Biochemist: The target is the bacterial large ribosomal subunit protein bL21: MFAVLKTGGKQYKVAKNDTFAVEKLAAEPGETVQFNDILMLGGDAVTVGVPFVADAAVQAEVVDQFKGPKTISYKKRRRKHSSQRKKGHRQQLTMVRVTEILASGAGKSGVKAAIGAGSAPAAAE

The starting design is a 66-residue minibinder: GDEDDDDEGANPAVVANVRAEMPKLLAFMKEDPDTDVMAEAFIEYMRENGAFRLKRRFKREAARIR

Predicted complex (target, then binder):
């Protein structure tokens, strides 16, 4: 059984026990979170969402909060080296492990939604 | 032809399910160009379940959207 979920503007095909890194989430290692934006489920039957599969979710445990590998363009002779300070851009990431894929019952699970760190401090409207 | 027989080995419930869901994905693809992960997952599901005629139909219809 697999799911296609969307988080951080990216799509991920996942199965139970998969680990994968997503855009940083507002959650601590050891917490269980739930991805509710499920684009597709596949298993005994396939369900395509429009845009999301209702009442479906992927539950995952946060394994770690970390920065990804340094993305350095390259160190070759560059025309203007000052622009190549190689700030060492490191994407902020959250490593998660899929614990369950729910075809239904997402709203009754009691598990908190996975919220991107950029969206976590919800401003008062 | 013989390609019409590709789906005879597939579970009829799976074939019916894929046939019902395929229009949803195609419609979504018209709205959102960023659907490669969904499309590949759907193609693989059809391949794994022996729905090869539906898979070819989906690929043809998806190409028309592009």
């Amino acid at each position: 059984m697999f799911a296609v979920l969307k988080t951080g503007g990216k799509q991920y095909k996942v199965a139970k026990n998969d680990t994968f890194a997503v855009e940083k989430l507002a959650a601590e290692p050891g917490e269980t979170v739930q991805f509710n934006d499920i684009l597709m489920l596949g298993g005994d039957a396939v369900t395509v969402g429009v845009p999301f599969v209702a009442d479906a979710a992927v539950q995952a445990e946060v394994v770690d909060q970390f920065k990804g590998p340094k993305t350095i363009s390259y160190k070759k002779r560059r025309r203007k080296h000052s622009s190549q300070r190689k700030k060492g851009h490191r994407q902020q990431l959250t490593m998660v492990r899929v614990t369950e894929i729910l075809a239904s019952g997402a709203g009754k699970s009691g598990v908190k939604a996975a919220i991107g760190a950029g969206s976590a401090p919800a401003a008062a409207e | 032809g013989d390609e019409d027989d590709d789906d005879e080995g597939a579970n009829p419930a799976v074939v019916a399910n894929v046939r019902a869901e395929m229009p949803k994905l195609l419609a979504f693809m018209k709205e959102d160009p960023d659907t490669d992960v969904m499309a590949e997952a759907f193609i693989e599901y059809m391949r794994e379940n022996g729905a090869f005629r539906l898979k070819r139909r989906f690929k043809r219809e998806a190409a028309r959207i592009r």

How does it sit?

Structural biologist: Its second helix lies along the target's Ala45 to Val50, while its third covers the target's Phe2, Val4, Gln11, Lys13, Leu39 and Met40 and reaches the loop at Gly43. All structures and binding outcomes here are computed, not measured. Mutations are always in the binder, and the residues they touch are the target's. Each variant is compared with the parent sequence, the best so far, which changes only when I say so.

Biochemist: Suppose we mutate phenylalanine 28 to glutamate, valine 37 to alanine and alanine 41 to lysine. Phe28 touches Leu39 and Pro51; Val37 touches Val4, Gln11 and Lys13; Ala41 touches Phe2 and Lys13. What happens?

Structural biologist: Predicted binding weakens sharply, and no reliable pose emerges. Placing charges against nonpolar surface, with a lysine beside the target's Lys13, may be responsible.

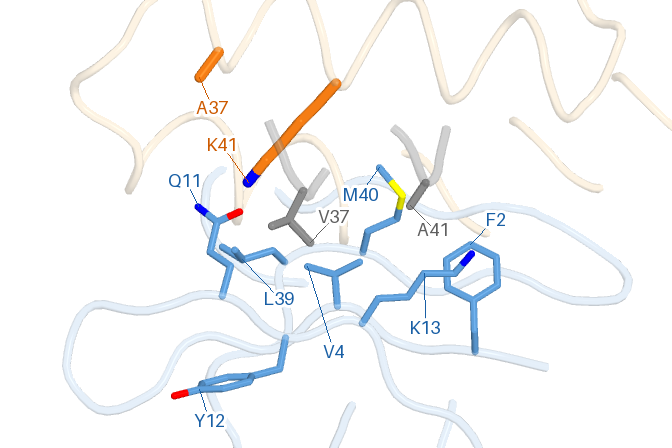
Valine 37 to alanine and alanine 41 to lysine, overlaid on the parent's pose near Phe2, Val4 and Lys13, with old side chains gray, new ones orange and target residues blue. Here and below, any dashes link polar atoms that lie close in one sampled model; only those that persist from model to model count as bonds in the text.

Biochemist: Take glutamate 21 to glutamine and glutamate 40 to aspartate. Glu21 lies on Val46 and Thr47 and hydrogen-bonds to Val48's backbone; Glu40 has no lasting contact. Stronger or weaker?

Structural biologist: Neither, by prediction. Gln21 keeps the bond and adds packing against Val48, so the charge seems dispensable.

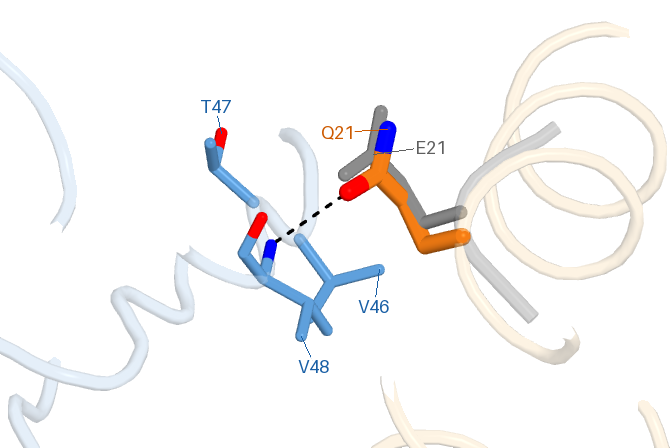
Glutamate 21 to glutamine beside the target's Val46, Thr47 and Val48.

Biochemist: Valine 14 grazes Asp44, and asparagine 17 touches Ala45 and Val46, bonding to the latter's backbone. Do valine 14 to alanine and asparagine 17 to serine help or hurt?

Structural biologist: Neither, in the model. Ala14 makes a backbone-to-backbone hydrogen bond with Asp44, and Ser17 preserves asparagine's contacts, suggesting a small polar residue suffices.

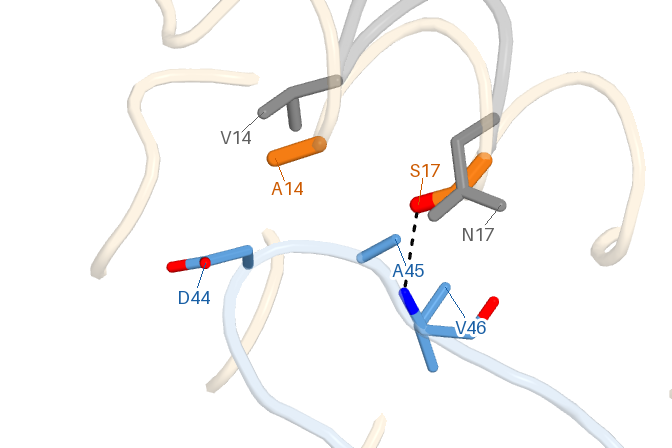
Valine 14 to alanine and asparagine 17 to serine near the target's Asp44 to Val46.

Biochemist: Combine asparagine 17 to serine and glutamate 21 to glutamine, both along that Val46 strand, with aspartate 7 to leucine, away from the interface. True or false: it binds less tightly.

Structural biologist: False; it is predicted to bind more tightly and becomes the parent sequence. Ser17 and Gln21 keep their bonds to the target's backbone, and the binder's Tyr45 gains one to Ala45. Leu7 finds no steady partner. The other mutations each appeared in neutral variants, so the contacts don't clearly explain the gain.

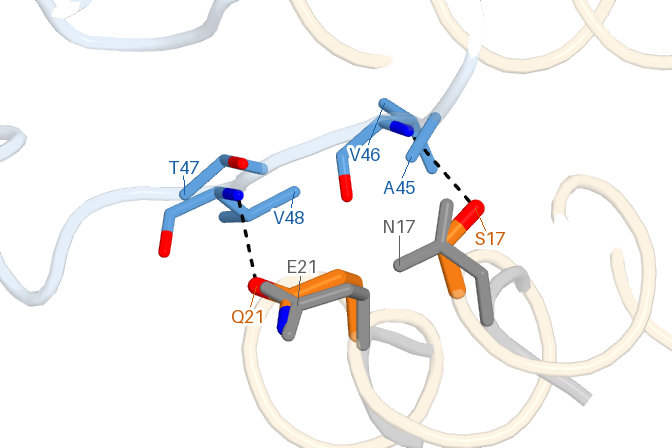
Asparagine 17 to serine and glutamate 21 to glutamine along the target's Ala45 to Val48.

Biochemist: Now Ser17 bonds to Val46, Phe28 touches Pro51 and Val37 touches Gln11. Is a variant with serine 17 to leucine, phenylalanine 28 to glutamate and valine 37 to histidine worse?

Structural biologist: Yes, predicted binding is far worse, without a trustworthy pose. Leucine's side chain cannot hydrogen-bond. Both variants lacking a pose carry Glu28, which makes it suspect, though it never appears alone.

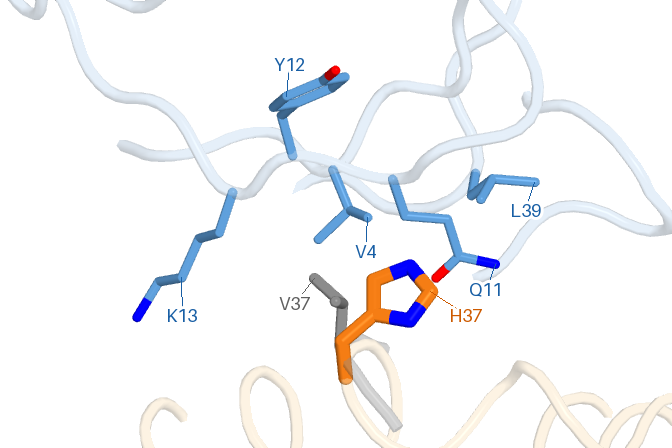
Valine 37 to histidine, overlaid on the parent's pose near the target's Val4, Gln11 and Lys13.

Biochemist: Val14 skims Asp44, and Gln21 spans Val46 to Val48. Do valine 14 to isoleucine and glutamine 21 to asparagine make it stickier?

Structural biologist: No, it should be about equally sticky. Ile14 stays peripheral, and Asn21 bonds to the backbones of Val46 and Val48. The shorter amide apparently serves this strand equally well.

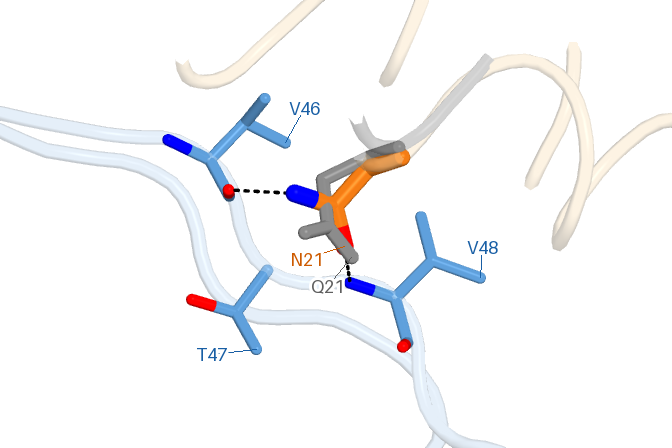
Glutamine 21 to asparagine beside the target's Val46 to Val48.

Biochemist: Suppose we make valine 14 to threonine near Asp44, serine 17 to glycine at Ala45 and Val46, and phenylalanine 42 to valine over Met40 and Val46. What follows?

Structural biologist: Modelled binding drops steeply. Thr14 remains marginal, Gly17 loses the hydrogen bond, and Val42 reaches only Met40. Uncovering the target's hydrophobic Val46 from both sides is a plausible cause.

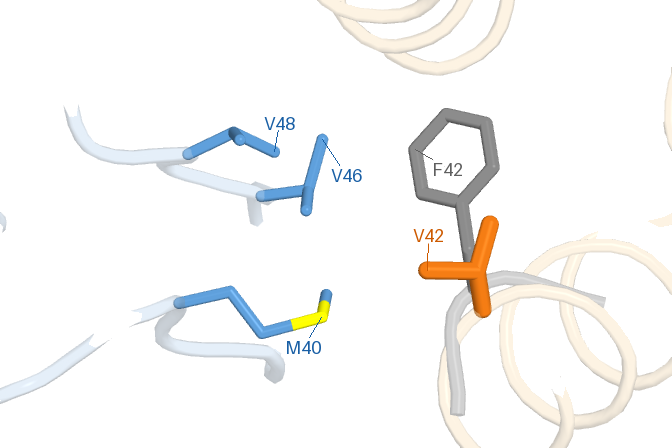
Phenylalanine 42 to valine near the target's Met40, Val46 and Val48.

Biochemist: Ala16 has no regular partner, and Val37 touches Gln11. With alanine 16 to arginine and valine 37 to leucine, is binding stronger or weaker?

Structural biologist: Stronger, by prediction, and this becomes the parent sequence. Leu37 spreads across Val4, Gln11, Tyr12 and Lys13, while Arg16 stays off the target. Leucine's longer nonpolar reach is the likelier explanation, although the mutations come together.

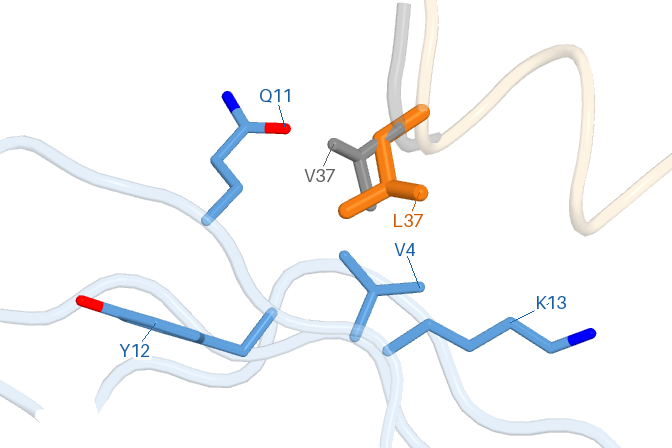
Valine 37 to leucine against the target's Val4 and Gln11 to Lys13.

Biochemist: Ser17 and Gln21 bond to the Val46 strand, and Met38 rests on Leu39 and Met40. Do serine 17 to threonine, glutamine 21 to glycine and methionine 38 to isoleucine help or hurt?

Structural biologist: They hurt predicted binding. Thr17 keeps serine's contacts and Ile38 adds Val4, but Gly21 loses the bond to Val48 and most packing. That loss probably contributes, and glycine also tends to destabilize helices.

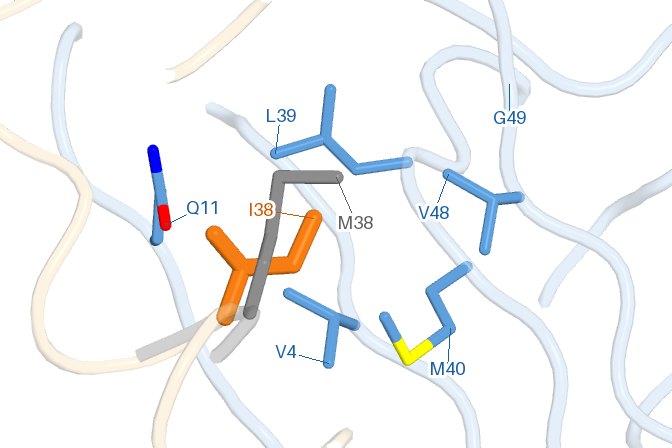
Methionine 38 to isoleucine near the target's Val4, Leu39 and Met40.

Biochemist: Consider valine 14 to alanine, beside Asp44, and leucine 37 to valine, on the patch around Val4 and Gln11. True or false: this binds less tightly.

Structural biologist: True, in the model. Ala14 bonds to Asp44 through its backbone, but Val37 no longer reaches Val4. Since Ala14 appeared in a neutral variant, shortening position 37 is the likelier cost.

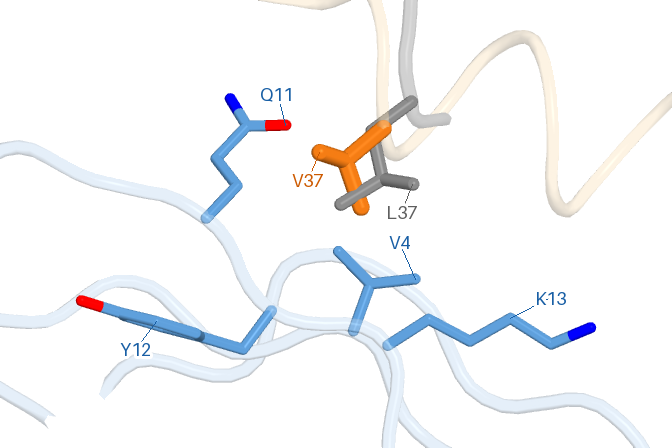
Leucine 37 to valine beside the target's Val4 and Gln11 to Lys13.

Biochemist: Leu37 covers that patch, Ala41 meets Phe2 and Lys13, and Tyr45 lies between Phe2 and Val46, bonding to the backbones of Gly43 and Ala45. Is binding worse with leucine 37 to tyrosine, alanine 41 to methionine and tyrosine 45 to isoleucine?

Structural biologist: Yes, it is predicted to be much worse. Tyr37 loses Tyr12 and Lys13, Met41 trades Phe2 for Val4, and Ile45 loses the hydrogen bonds. The binder's Asp34 also loses its backbone bond to Gln11, so added bulk may displace the helix.

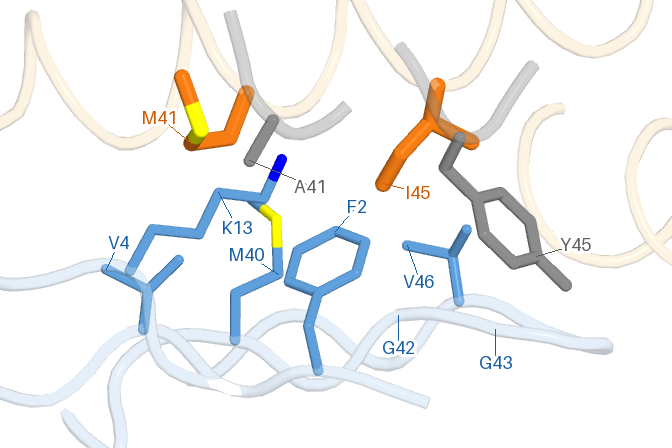
Alanine 41 to methionine and tyrosine 45 to isoleucine near the target's Phe2, Lys13 and Val46.

Biochemist: Lys24 bonds to Val48's backbone and touches Val50. Does lysine 24 to valine make it stickier, alongside leucine 37 to isoleucine at the Val4 patch and tyrosine 45 to phenylalanine at the Gly43 loop?

Structural biologist: No, less sticky by prediction. Val24 merely rests on Val48, Ile37 misses Val4 and Tyr12, and Phe45 keeps most packing but has no hydroxyl to bond with. Each loss could contribute.

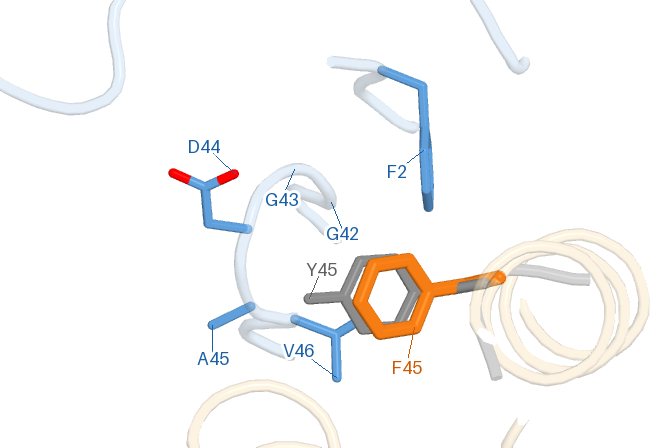
Tyrosine 45 to phenylalanine by the target's Phe2 and Gly42 to Val46.

Biochemist: Suppose we introduce leucine 37 to tyrosine at the Val4 patch, methionine 38 to arginine over Leu39 and Met40, and phenylalanine 42 to tryptophan over Met40 and Val46. What then?

Structural biologist: Expected binding falls sharply. Tyr37 and Arg38 bond to the backbones of Lys13 and Gly49 respectively, and Trp42 adds Val48. However, Arg38 leaves Met40, and the binder's Ala41 and Asp34 lose their contacts. The larger residues may prop the helix away.

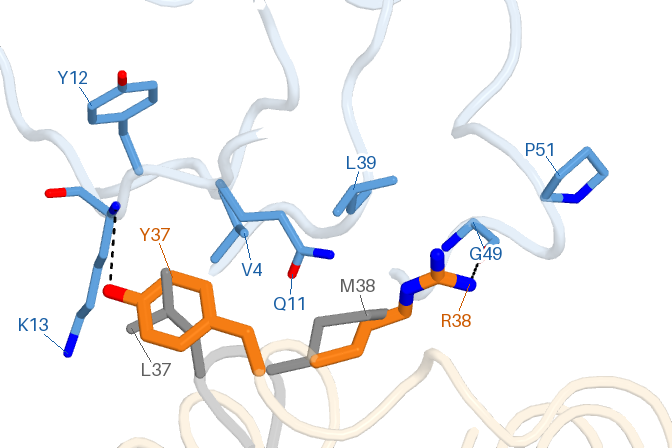
Leucine 37 to tyrosine and methionine 38 to arginine near the target's Lys13, Leu39 and Gly49.

Biochemist: Val18 brushes Val46, Phe42 covers Met40 and Val46, and Tyr45 holds the Gly43 loop. Stronger or weaker with valine 18 to tyrosine, phenylalanine 42 to alanine and tyrosine 45 to valine?

Structural biologist: Much weaker, the model says. Tyr18 bonds to Gly43's backbone and touches Ala45 and Val46, but Ala42 hardly reaches Met40 and Val45 retains only Phe2. The new ring seemingly cannot replace those removed.

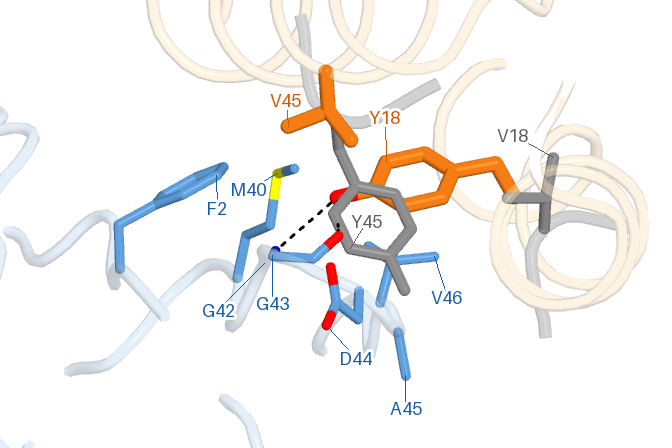
Valine 18 to tyrosine and tyrosine 45 to valine around the target's Phe2 and Gly43 loop.

Biochemist: Asp34 bonds to Gln11 through its backbone, near Leu37's patch. Do aspartate 34 to glutamate and leucine 37 to valine help or hurt?

Structural biologist: They hurt, by prediction. Glu34 keeps that bond, whereas Val37 again loses Val4, strengthening the inference that leucine's reach matters.

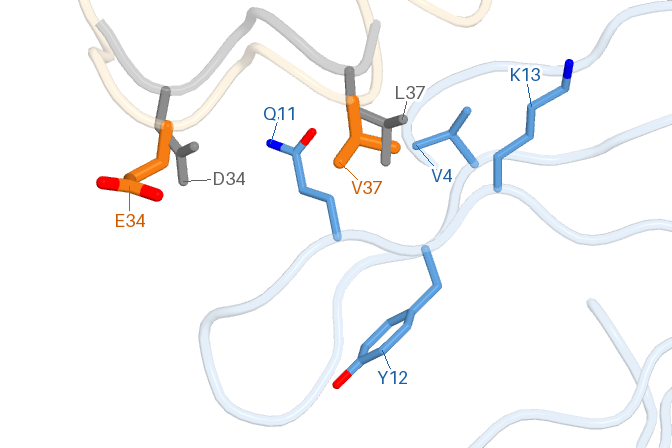
Aspartate 34 to glutamate and leucine 37 to valine near the target's Val4 and Gln11.

Biochemist: Take glutamine 21 to glutamate along Val46 to Val48, leucine 37 to tyrosine at the Val4 patch, and alanine 41 to glycine against Phe2 and Lys13. True or false: binding loosens.

Structural biologist: True, and the predicted loss is large. Glu21 preserves glutamine's contacts, but Tyr37 holds only Gln11 and Gly41 scarcely touches anything. The trouble probably lies in the third helix.

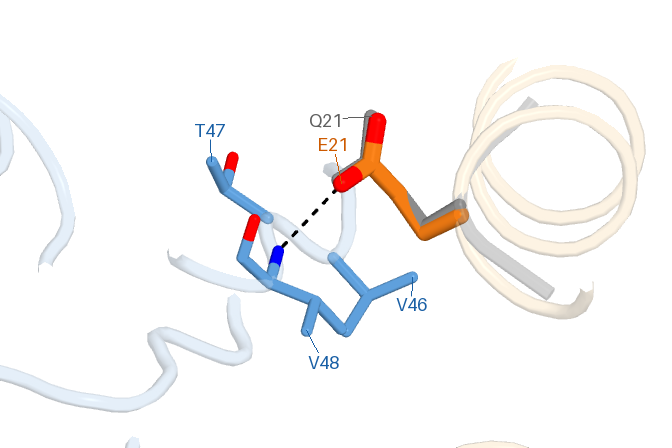
Glutamine 21 to glutamate beside the target's Val46 to Val48.

Biochemist: Is a variant worse with leucine 37 to tyrosine, methionine 38 to glutamine and phenylalanine 42 to tryptophan, where the parent covers the Val4 patch, Leu39, Met40 and Val46?

Structural biologist: Yes, far worse in the model. Tyr37 bonds to Lys13 and Trp42 reaches Val48, but Gln38 keeps only Leu39, and the binder's Ala41 and Asp34 disengage again. This echoes the arginine variant, suggesting crowding by the rings, a cost of polarity at 38, or both.

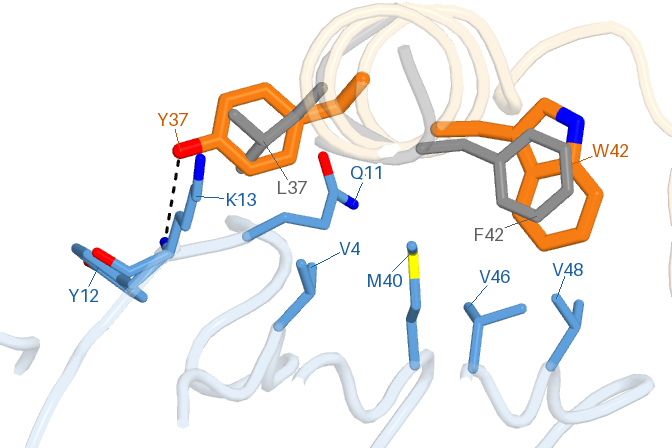
Leucine 37 to tyrosine and phenylalanine 42 to tryptophan near the target's Lys13, Met40 and Val48.

Biochemist: Gln21 bonds to Val48, Met38 touches Leu39 and Met40, and Ala41 faces Phe2 and Lys13. Do glutamine 21 to leucine, methionine 38 to isoleucine and alanine 41 to methionine make it stickier?

Structural biologist: No, it is expected to be far less sticky. Ile38 adds Val4, and Met41 adds Val4 and Met40, but Leu21 loses the hydrogen bond and the binder's Leu37 slips off Lys13. Extra hydrophobic contact apparently cannot offset the lost bond or possible crowding at 41.

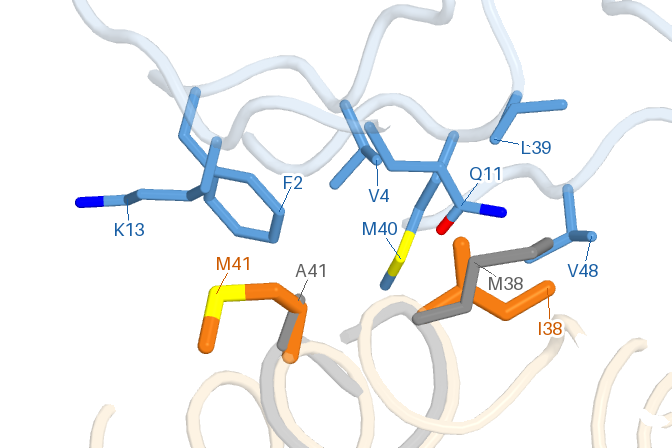
Methionine 38 to isoleucine and alanine 41 to methionine near the target's Phe2, Val4 and Met40.

Biochemist: Which design is best overall?

Structural biologist: The one carrying aspartate 7 to leucine, alanine 16 to arginine, asparagine 17 to serine, glutamate 21 to glutamine and valine 37 to leucine. It is predicted to bind far better than the start, with a confidently modelled interface. Its sequence is: GDEDDDLEGANPAVVRSVRAQMPKLLAFMKEDPDTDLMAEAFIEYMRENGAFRLKRRFKREAARIR

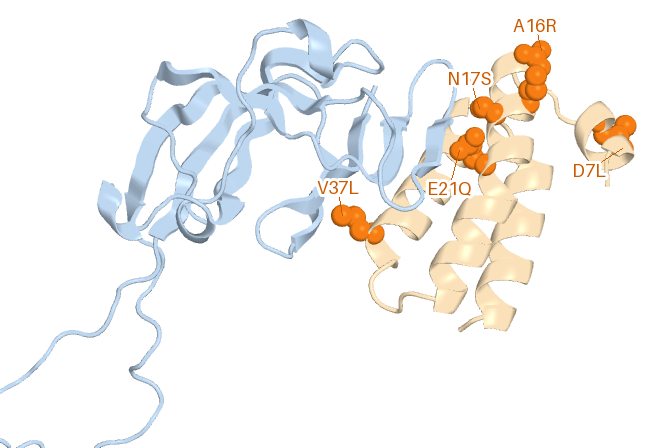
The final complex, with the target pale blue, the binder pale orange and side chains that differ from the start as orange spheres.

Biochemist: So what does this target want?

Structural biologist: The predictions favor hydrogen bonds to its exposed backbone beside closely fitted nonpolar packing. Along the target's Val46 to Val48, that means a small polar residue at binder position 17, an amide or glutamate at 21, and lysine at 24. On the third helix, they favor leucine at 37 reaching Val4, methionine at 38 and phenylalanine at 42 covering Met40, a small alanine at 41, and tyrosine at 45 bonding to the Gly43 loop.

They disfavor glutamate at 28, glycine at 17, 21 or 41, shorter or aromatic residues at 37, polar ones at 38, bulk at 41, and resizing 42 or 45. Because these mutations come in combinations, each preference remains an inference.